The target is a helix-turn-helix domain-containing protein from Amycolatopsis.

Target sequence: MSYTEFCDAGSSVFLTIRQTAWLLGVSESRVSWAIRVGLLRAVRRRSRVAIPVADVQRVLAGGDVR

Starting minibinder: GAKLSKEERIRRIIRRYREKFKALGPEALEAFEEVARAVMNGEGREARRIIRSIESDVAVMLLLTFIARMLNVMEGEEEEEEEEEQ

In silico complex, binder last:
Amino acid sequence: MSYTEFCDAGSSVFLTIRQTAWLLGVSESRVSWAIRVGLLRAVRRRSRVAIPVADVQRVLAGGDVR
Amino acid sequence: GAKLSKEERIRRIIRRYREKFKALGPEALEAFEEVARAVMNGEGREARRIIRSIESDVAVMLLLTFIARMLNVMEGEEEEEEEEEQ
Repeated sequence: MSYTEFCDAGSSVFLTIRQTAWLLGVSESRVSWAIRVGLLRAVRRRSRVAIPVADVQRVLAGGDVR
Repeated sequence: GAKLSKEERIRRIIRRYREKFKALGPEALEAFEEVARAVMNGEGREARRIIRSIESDVAVMLLLTFIARMLNVMEGEEEEEEEEEQ
């Protein structure tokens, strides 16, 4: 599976800080911390912080945002 | 206007992704059905458990994308504060 096919499957999807916290099972403060230290990327979209689904996948697979 | 209800939007997302997982095979479809149930019940721990048991990166990415779309509908579809464009 190429990276391009992978990105096309979910490249336009982002999560809020709240949704990321729910999915990872951590507090919103912990998600904010992860963004500050560079474990999760975040972009501003339409006045909201948006976290790429790919970064959440990486953390779920082995990253540490406990 | 006549907008789709939250329930109908959710139903459409589930139908669309069910077809995608059906195409991946019965094991992937079973995982999708369990994750969909967990999301509908607010069971984040169960959803994580299922996702962590899956070795296919494609299937995991597709599941996370499905969850993201579901959460966007379930949580954030009230009219947002649409402040003036900056």

All structures and changes in binding here are computed predictions, and none is confirmed by measurement.

Is changing the binder's R to L at position 48, D to H at 57 and L to S at 71 an upgrade over our reference, the starting design? R48 hydrogen-bonds to the target's W22 backbone and lies against its L23, L24, G25 and L60. D57's backbone bonds to target Q57, and L71 covers target Q19 and W22.

Prediction: No, a large downgrade, so the reference stays. No reliable pose emerges, perhaps because two supports around target W22 change together.

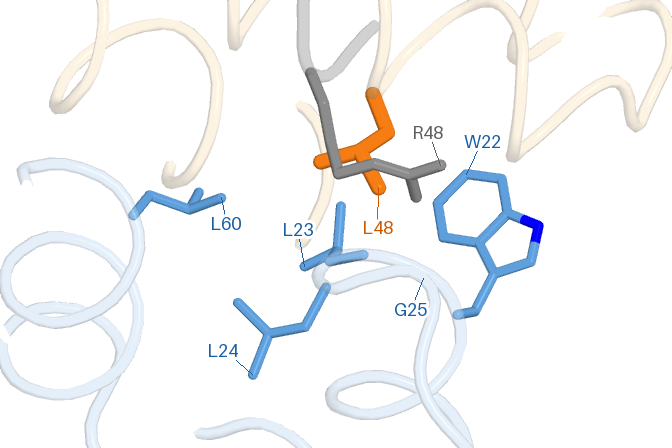
R to L at position 48, with the old side chain gray, the new orange, and target W22, L23, L24, G25 and L60 blue. The close-ups each come from a single predicted structure, whose polar contacts are dashed; the description keeps to bonds found in a majority of the models.

Would you call V to A at position 58, M to H at 61 and E to D at 82 a gain or a loss? V58 grazes target F6, M61 rests on target F6, A54 and Q57, and E82 has no lasting contact.

Prediction: Seemingly a gain, and this candidate becomes the reference. H61 hydrogen-bonds to target Q57, while A58 and D82 make no stable contact. The bond may help, but no change is tested alone.

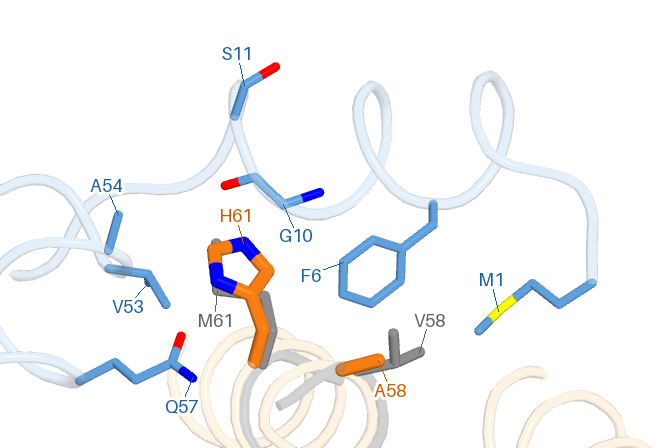
M to H at 61 and V to A at 58, near target F6, A54 and Q57.

What is the effect of R to M at position 48, H back to M at 61 and E to S at 75? The old residues hydrogen-bond to the target's W22 backbone, Q57 and Q19, respectively.

Prediction: Strongly negative, with no dependable pose. Methionine cannot donate hydrogen bonds and serine is short, so lost polar contacts are a plausible cause.

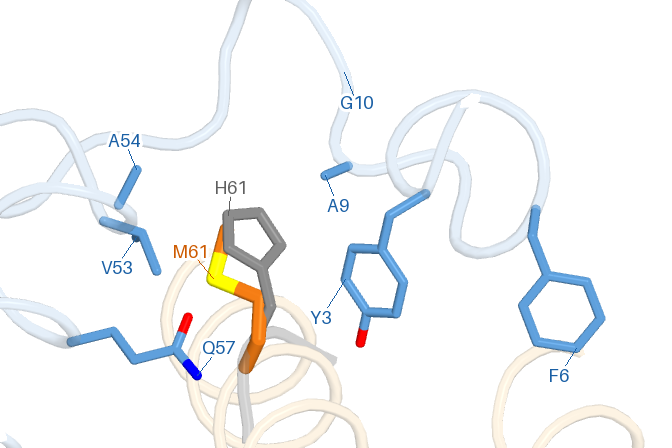
H to M at 61, near target V53, A54 and Q57.

Do A to E at position 58, L to A at 64 and R to M at 69 upgrade the reference? A58 has no steady partner, L64 nestles among target L23, V53, Q57 and L60, and R69 brushes target S12 and V13.

Prediction: No, a steep downgrade. A64 only skims target V53 and Q57, probably leaving a hydrophobic patch underfilled despite new contacts from binder H61 and N72.

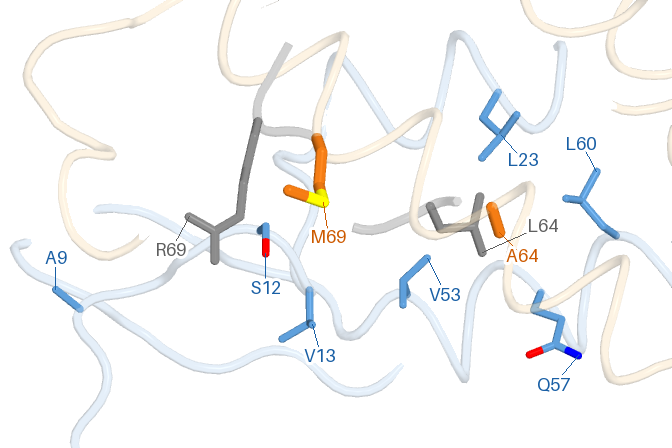
L to A at 64 and R to M at 69, near target V13, V53 and L60.

Do we gain or lose with R to Q at position 48, D to K at 57, L to I at 64 and R to Q at 69? R48 and D57 bond to target W22 and Q57, L64 fills the hydrophobic patch, and R69 grazes target V13.

Prediction: Seemingly we lose. Both bonds survive and I64 adds target L15, but Q48 misses target L24 and L60, and binder E75 loses its bond to target Q19. Those losses may outweigh the added packing.

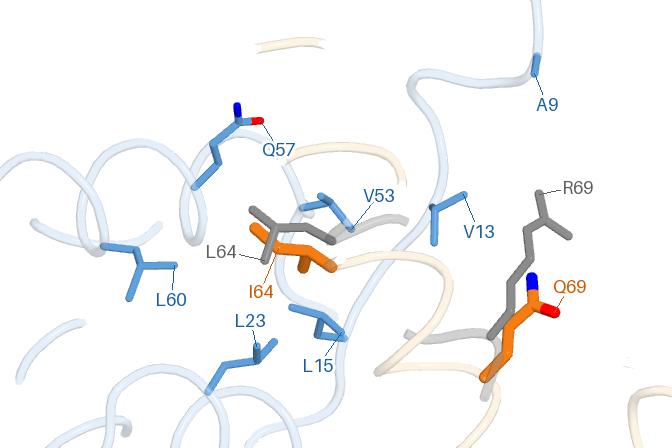
L to I at 64 and R to Q at 69, near target V13, L15 and L23.

How does binding respond to V to Q at position 60, L to F at 64 and A to F at 68? V60 and L64 both meet target Q57, and A68 sits against target L15.

Prediction: Very negatively. The candidate cannot be placed with confidence, and two aromatic rings may crowd this face of the binder's fourth helix.

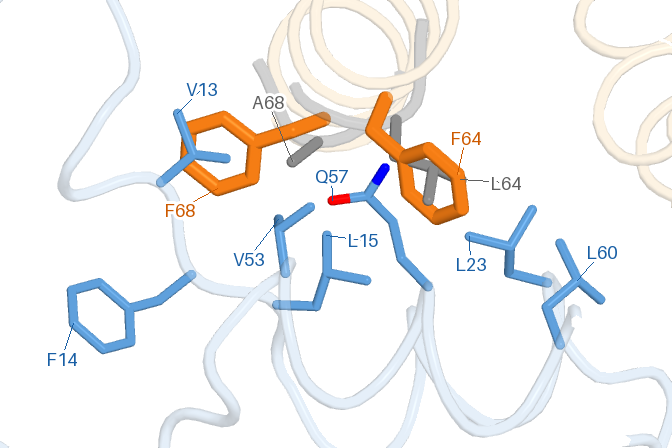
L to F at 64 and A to F at 68, near target L15, L23 and V53.

Is L to K at position 64, with L to Q at 71 and E to S at 75, an upgrade? L64 occupies the patch around target V53, while L71 and E75 share target Q19.

Prediction: No, a severe downgrade, without a credible pose. Polar replacements probably suit the leucines' greasy contacts poorly.

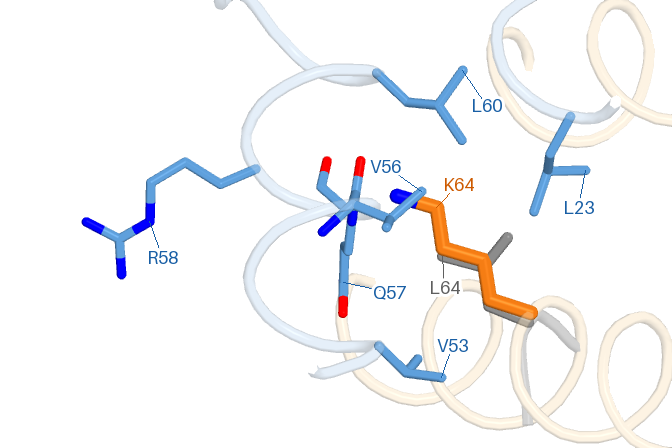
L to K at 64, laid onto the earlier pose beside target L23, V53 and L60.

Gain or loss: R to F at position 52, A to G at 58, H to L at 61 and L to V at 71? R52 brushes target L60, A58 lacks a partner, H61 bonds to target Q57, and L71 covers target Q19 and W22.

Prediction: Seemingly a heavy loss, with placement uncertain. Glycine and valine might weaken the fourth helix, but no single change can be blamed.

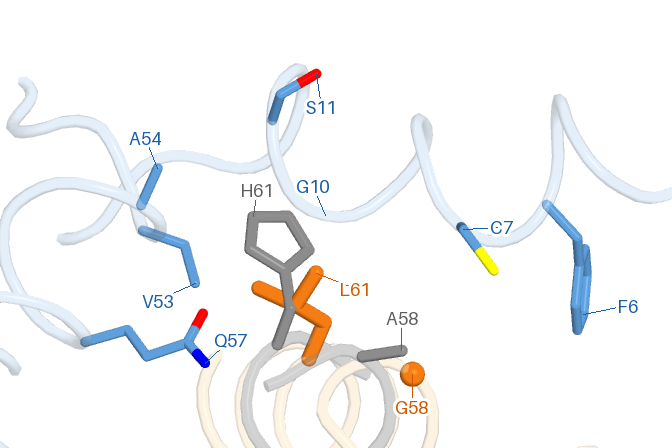
H to L at 61 and A to G at 58, near target F6, A54 and Q57.

What effect comes from L to K at position 64, A to E at 68 and L to K at 71? The old residues line one helical face, meeting target V53, L15 and W22, respectively.

Prediction: Sharply negative. No convincing complex appears, likely because burying charges against nonpolar side chains is costly.

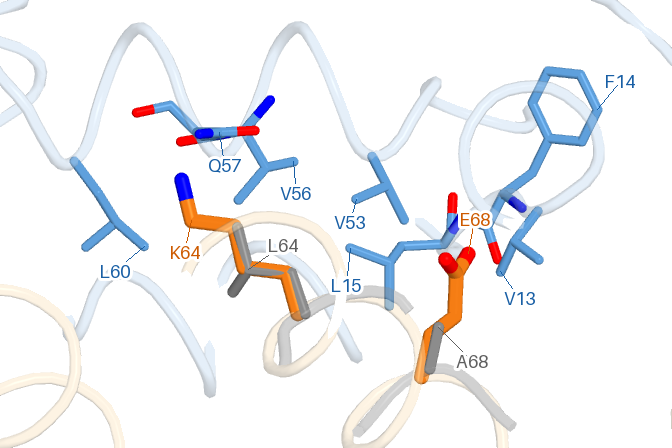
L to K at 64 and A to E at 68, overlaid on the earlier pose near target L15 and V53.

Do D to S at position 57, A to K at 58 and L to G at 71 make an upgrade? D57's backbone bonds to target Q57, A58 has no regular contact, and L71 leans on target Q19 and W22.

Prediction: No, a downgrade. The binder shifts, S57 adds a bond to target Q57, and A47 meets target W22. However, G71 scarcely reaches target Q19 and E75 loses its bond there, which probably costs more.

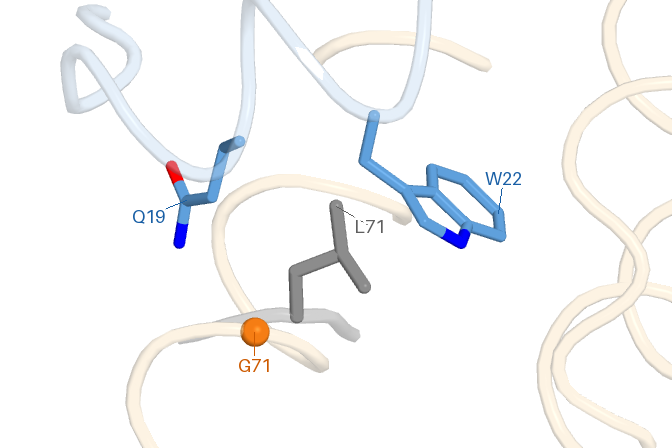
L to G at 71, beside target Q19 and W22.

Would you expect a gain or a loss from D to F at position 57, L to R at 64 and E to Y at 75? D57 and E75 bond to target Q57 and Q19, and L64 sits in the hydrophobic patch.

Prediction: Seemingly a large loss, with no trustworthy pose. Arginine's charge may be as unwelcome at 64 as lysine's appears to be.

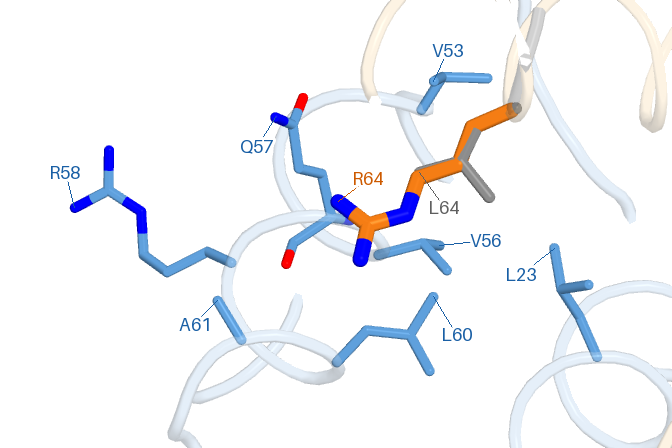
L to R at 64, laid onto the earlier pose near target L23, V53 and L60.

What is the effect of G to I at position 44, A to M at 68 and E to T at 75? G44 grazes target W22, A68 touches target L15, and E75 bonds to target Q19.

Prediction: Strongly negative. I44 presses on target W22 and M68 on target V13 and L15, but the binder moves and T75 loses hold of target Q19. Extra bulk may displace the helix even while adding contacts.

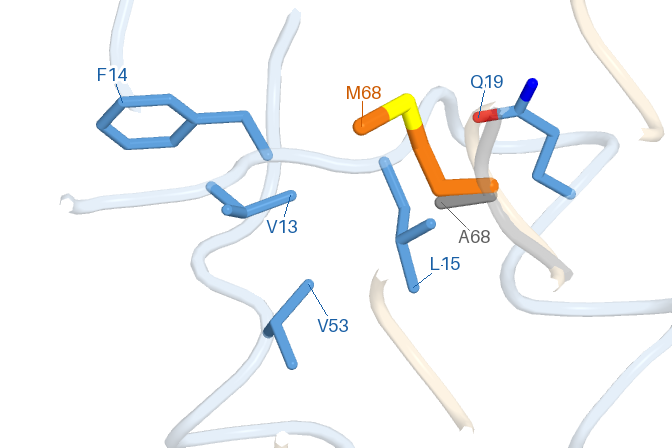
A to M at 68, near target V13, L15 and Q19.

Is R to E at position 69, with L to Y at 71 and E to G at 75, an upgrade? R69 skims target S12 and V13, while L71 and E75 both hold target Q19.

Prediction: No, a major downgrade. The pose is unresolved, possibly because both contacts with target Q19 are disturbed.

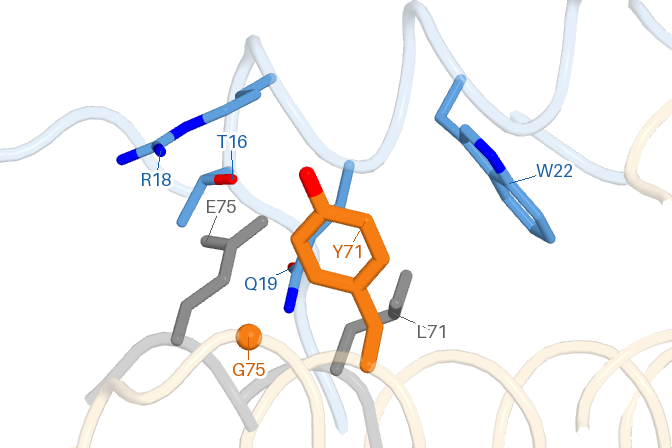
L to Y at 71 and E to G at 75, near target Q19 and W22.

Does binding gain or lose from V to N at position 39, L to S at 62, L to F at 71 and E to G at 75? V39 brushes target W22, L62 has no steady target partner, and L71 and E75 meet target Q19.

Prediction: Seemingly it loses heavily, and no pose is reliable. Glycine cannot supply E75's side-chain bond, and polar residues at 39 and 62 might loosen the binder's fold.

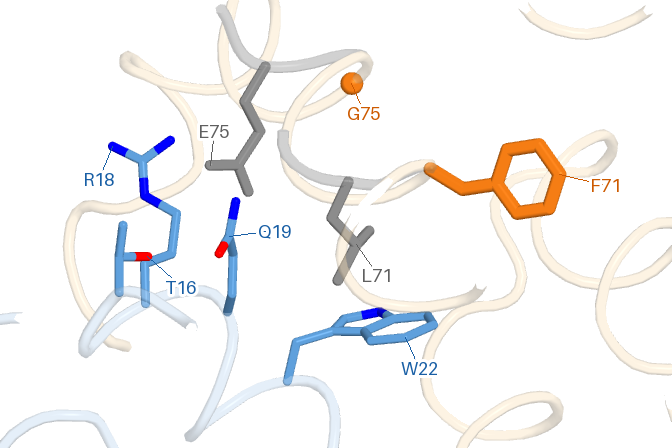
L to F at 71 and E to G at 75, overlaid on the earlier pose near target Q19 and W22.

What effect do A to I at position 47, T to S at 65, E to L at 77 and E to P at 81 have? T65 rests on target V13, and the others make no lasting contact.

Prediction: Positive, and all four carry into the new reference. In a shifted pose, I47 reaches target W22, S65 keeps target V13, and L77 grazes target T16, Q19 and R48. P81 stays unengaged, and L64 leaves target L23. Covering the tryptophan may help, though its contribution is not isolated.

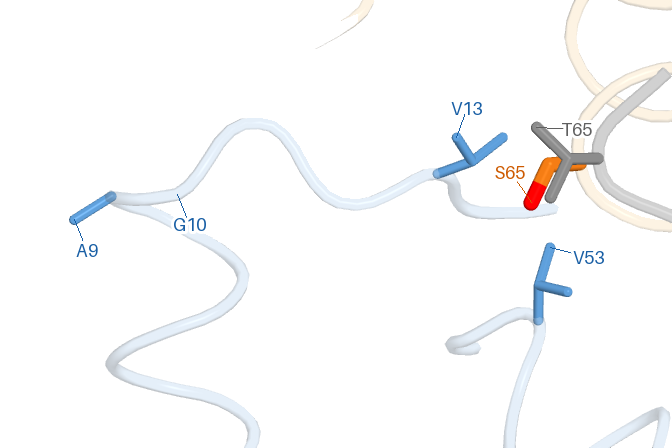
T to S at 65, near target V13 and V53.

Do G to E at position 44, L to A at 64 and L to I at 71 upgrade this reference? G44 skims target W22, L64 meets target V53, Q57 and L60, and L71 covers target Q19 and W22.

Prediction: No, a large downgrade, with no settled pose. Shrinking L64 is again a plausible contributor.

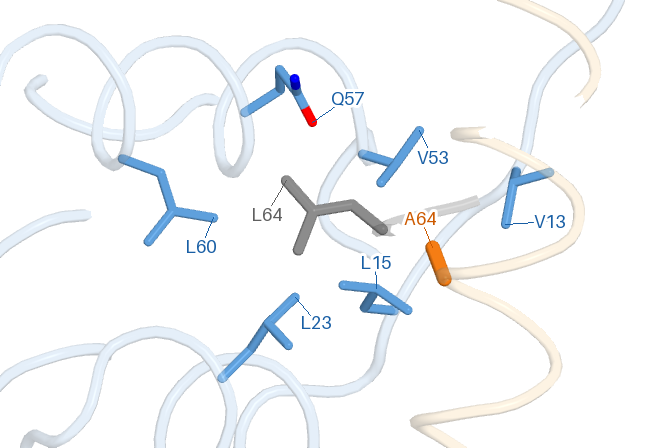
L to A at 64, near target V53, Q57 and L60.

Is it a gain or a loss to change H to N at position 61, R to Y at 69 and E to Y at 75? H61 now rests on target A54, R69 brushes target S11 and V13, and E75 bonds to target Q19.

Prediction: Seemingly a steep loss. N61 only grazes the target, and neither tyrosine engages it. The binder shifts, its R48 losing the bond to target W22 and its A68 leaving target L15, which suggests the damage spreads across the interface.

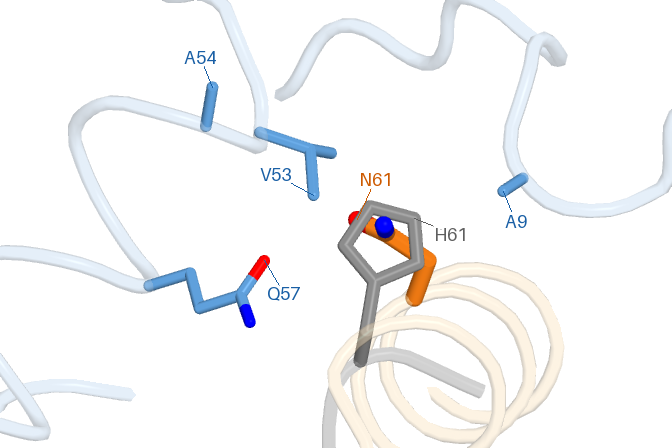
H to N at 61, near target V53, A54 and Q57.

What is the effect of D to T at position 57, H to I at 61 and E to Q at 80? D57's backbone bonds to target Q57, H61 touches target A54, and E80 skims target R46.

Prediction: Positive, so this candidate becomes the reference. T57 lies against target Q57, I61 against target A54 and Q57, and L64 adds target V56, while Q80 brushes target S12 and V13. Snugger packing may compensate for the lost backbone bond.

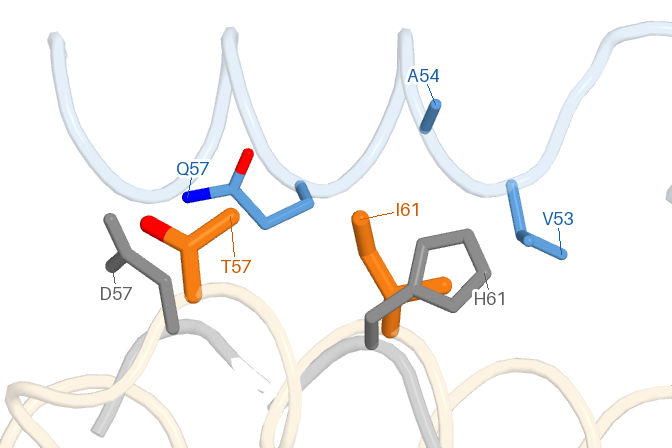
H to I at 61 and D to T at 57, near target V53, A54 and Q57.

This candidate is the best overall, and is predicted to bind far better than the start.

Final sequence: GAKLSKEERIRRIIRRYREKFKALGPEALEAFEEVARAVMNGEGREIRRIIRSIESTAAVILLLSFIARMLNVMEGLEEQPDEEEQ

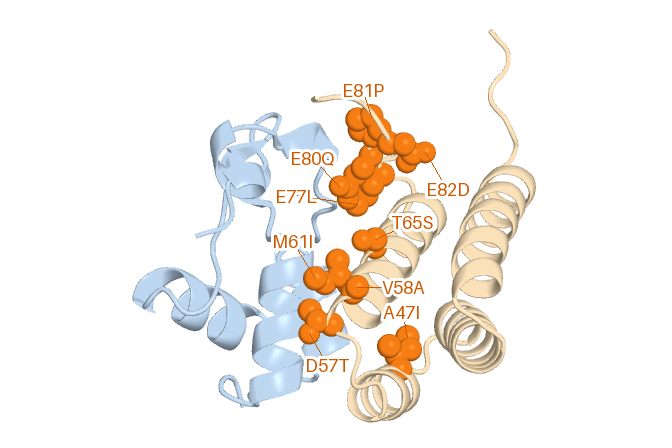
The final complex, with the target pale blue, the binder pale orange and side chains that differ from the start as orange spheres.

So what does this target want? The predictions favor a largely nonpolar face on the binder's fourth helix: leucine at 64 against target V53, V56, Q57 and L60, a small alanine at 68 against target L15, and leucine at 71 over target Q19 and W22. In the best design, T57, V60 and I61 pack around target Q57, and S65 meets target V13.

They also favor polar anchors beside that face. Binder R48 bonds to the backbone of target W22 and L23, with I47 covering the tryptophan. Binder N72 and E75 bond to target Q19, and E75 forms a salt bridge with target R18.

The predictions disfavor candidates that put a charge, a ring or alanine at 64, enlarge 68, or replace binder R48, L71 or E75. Because every candidate combines changes, each of these preferences remains an inference.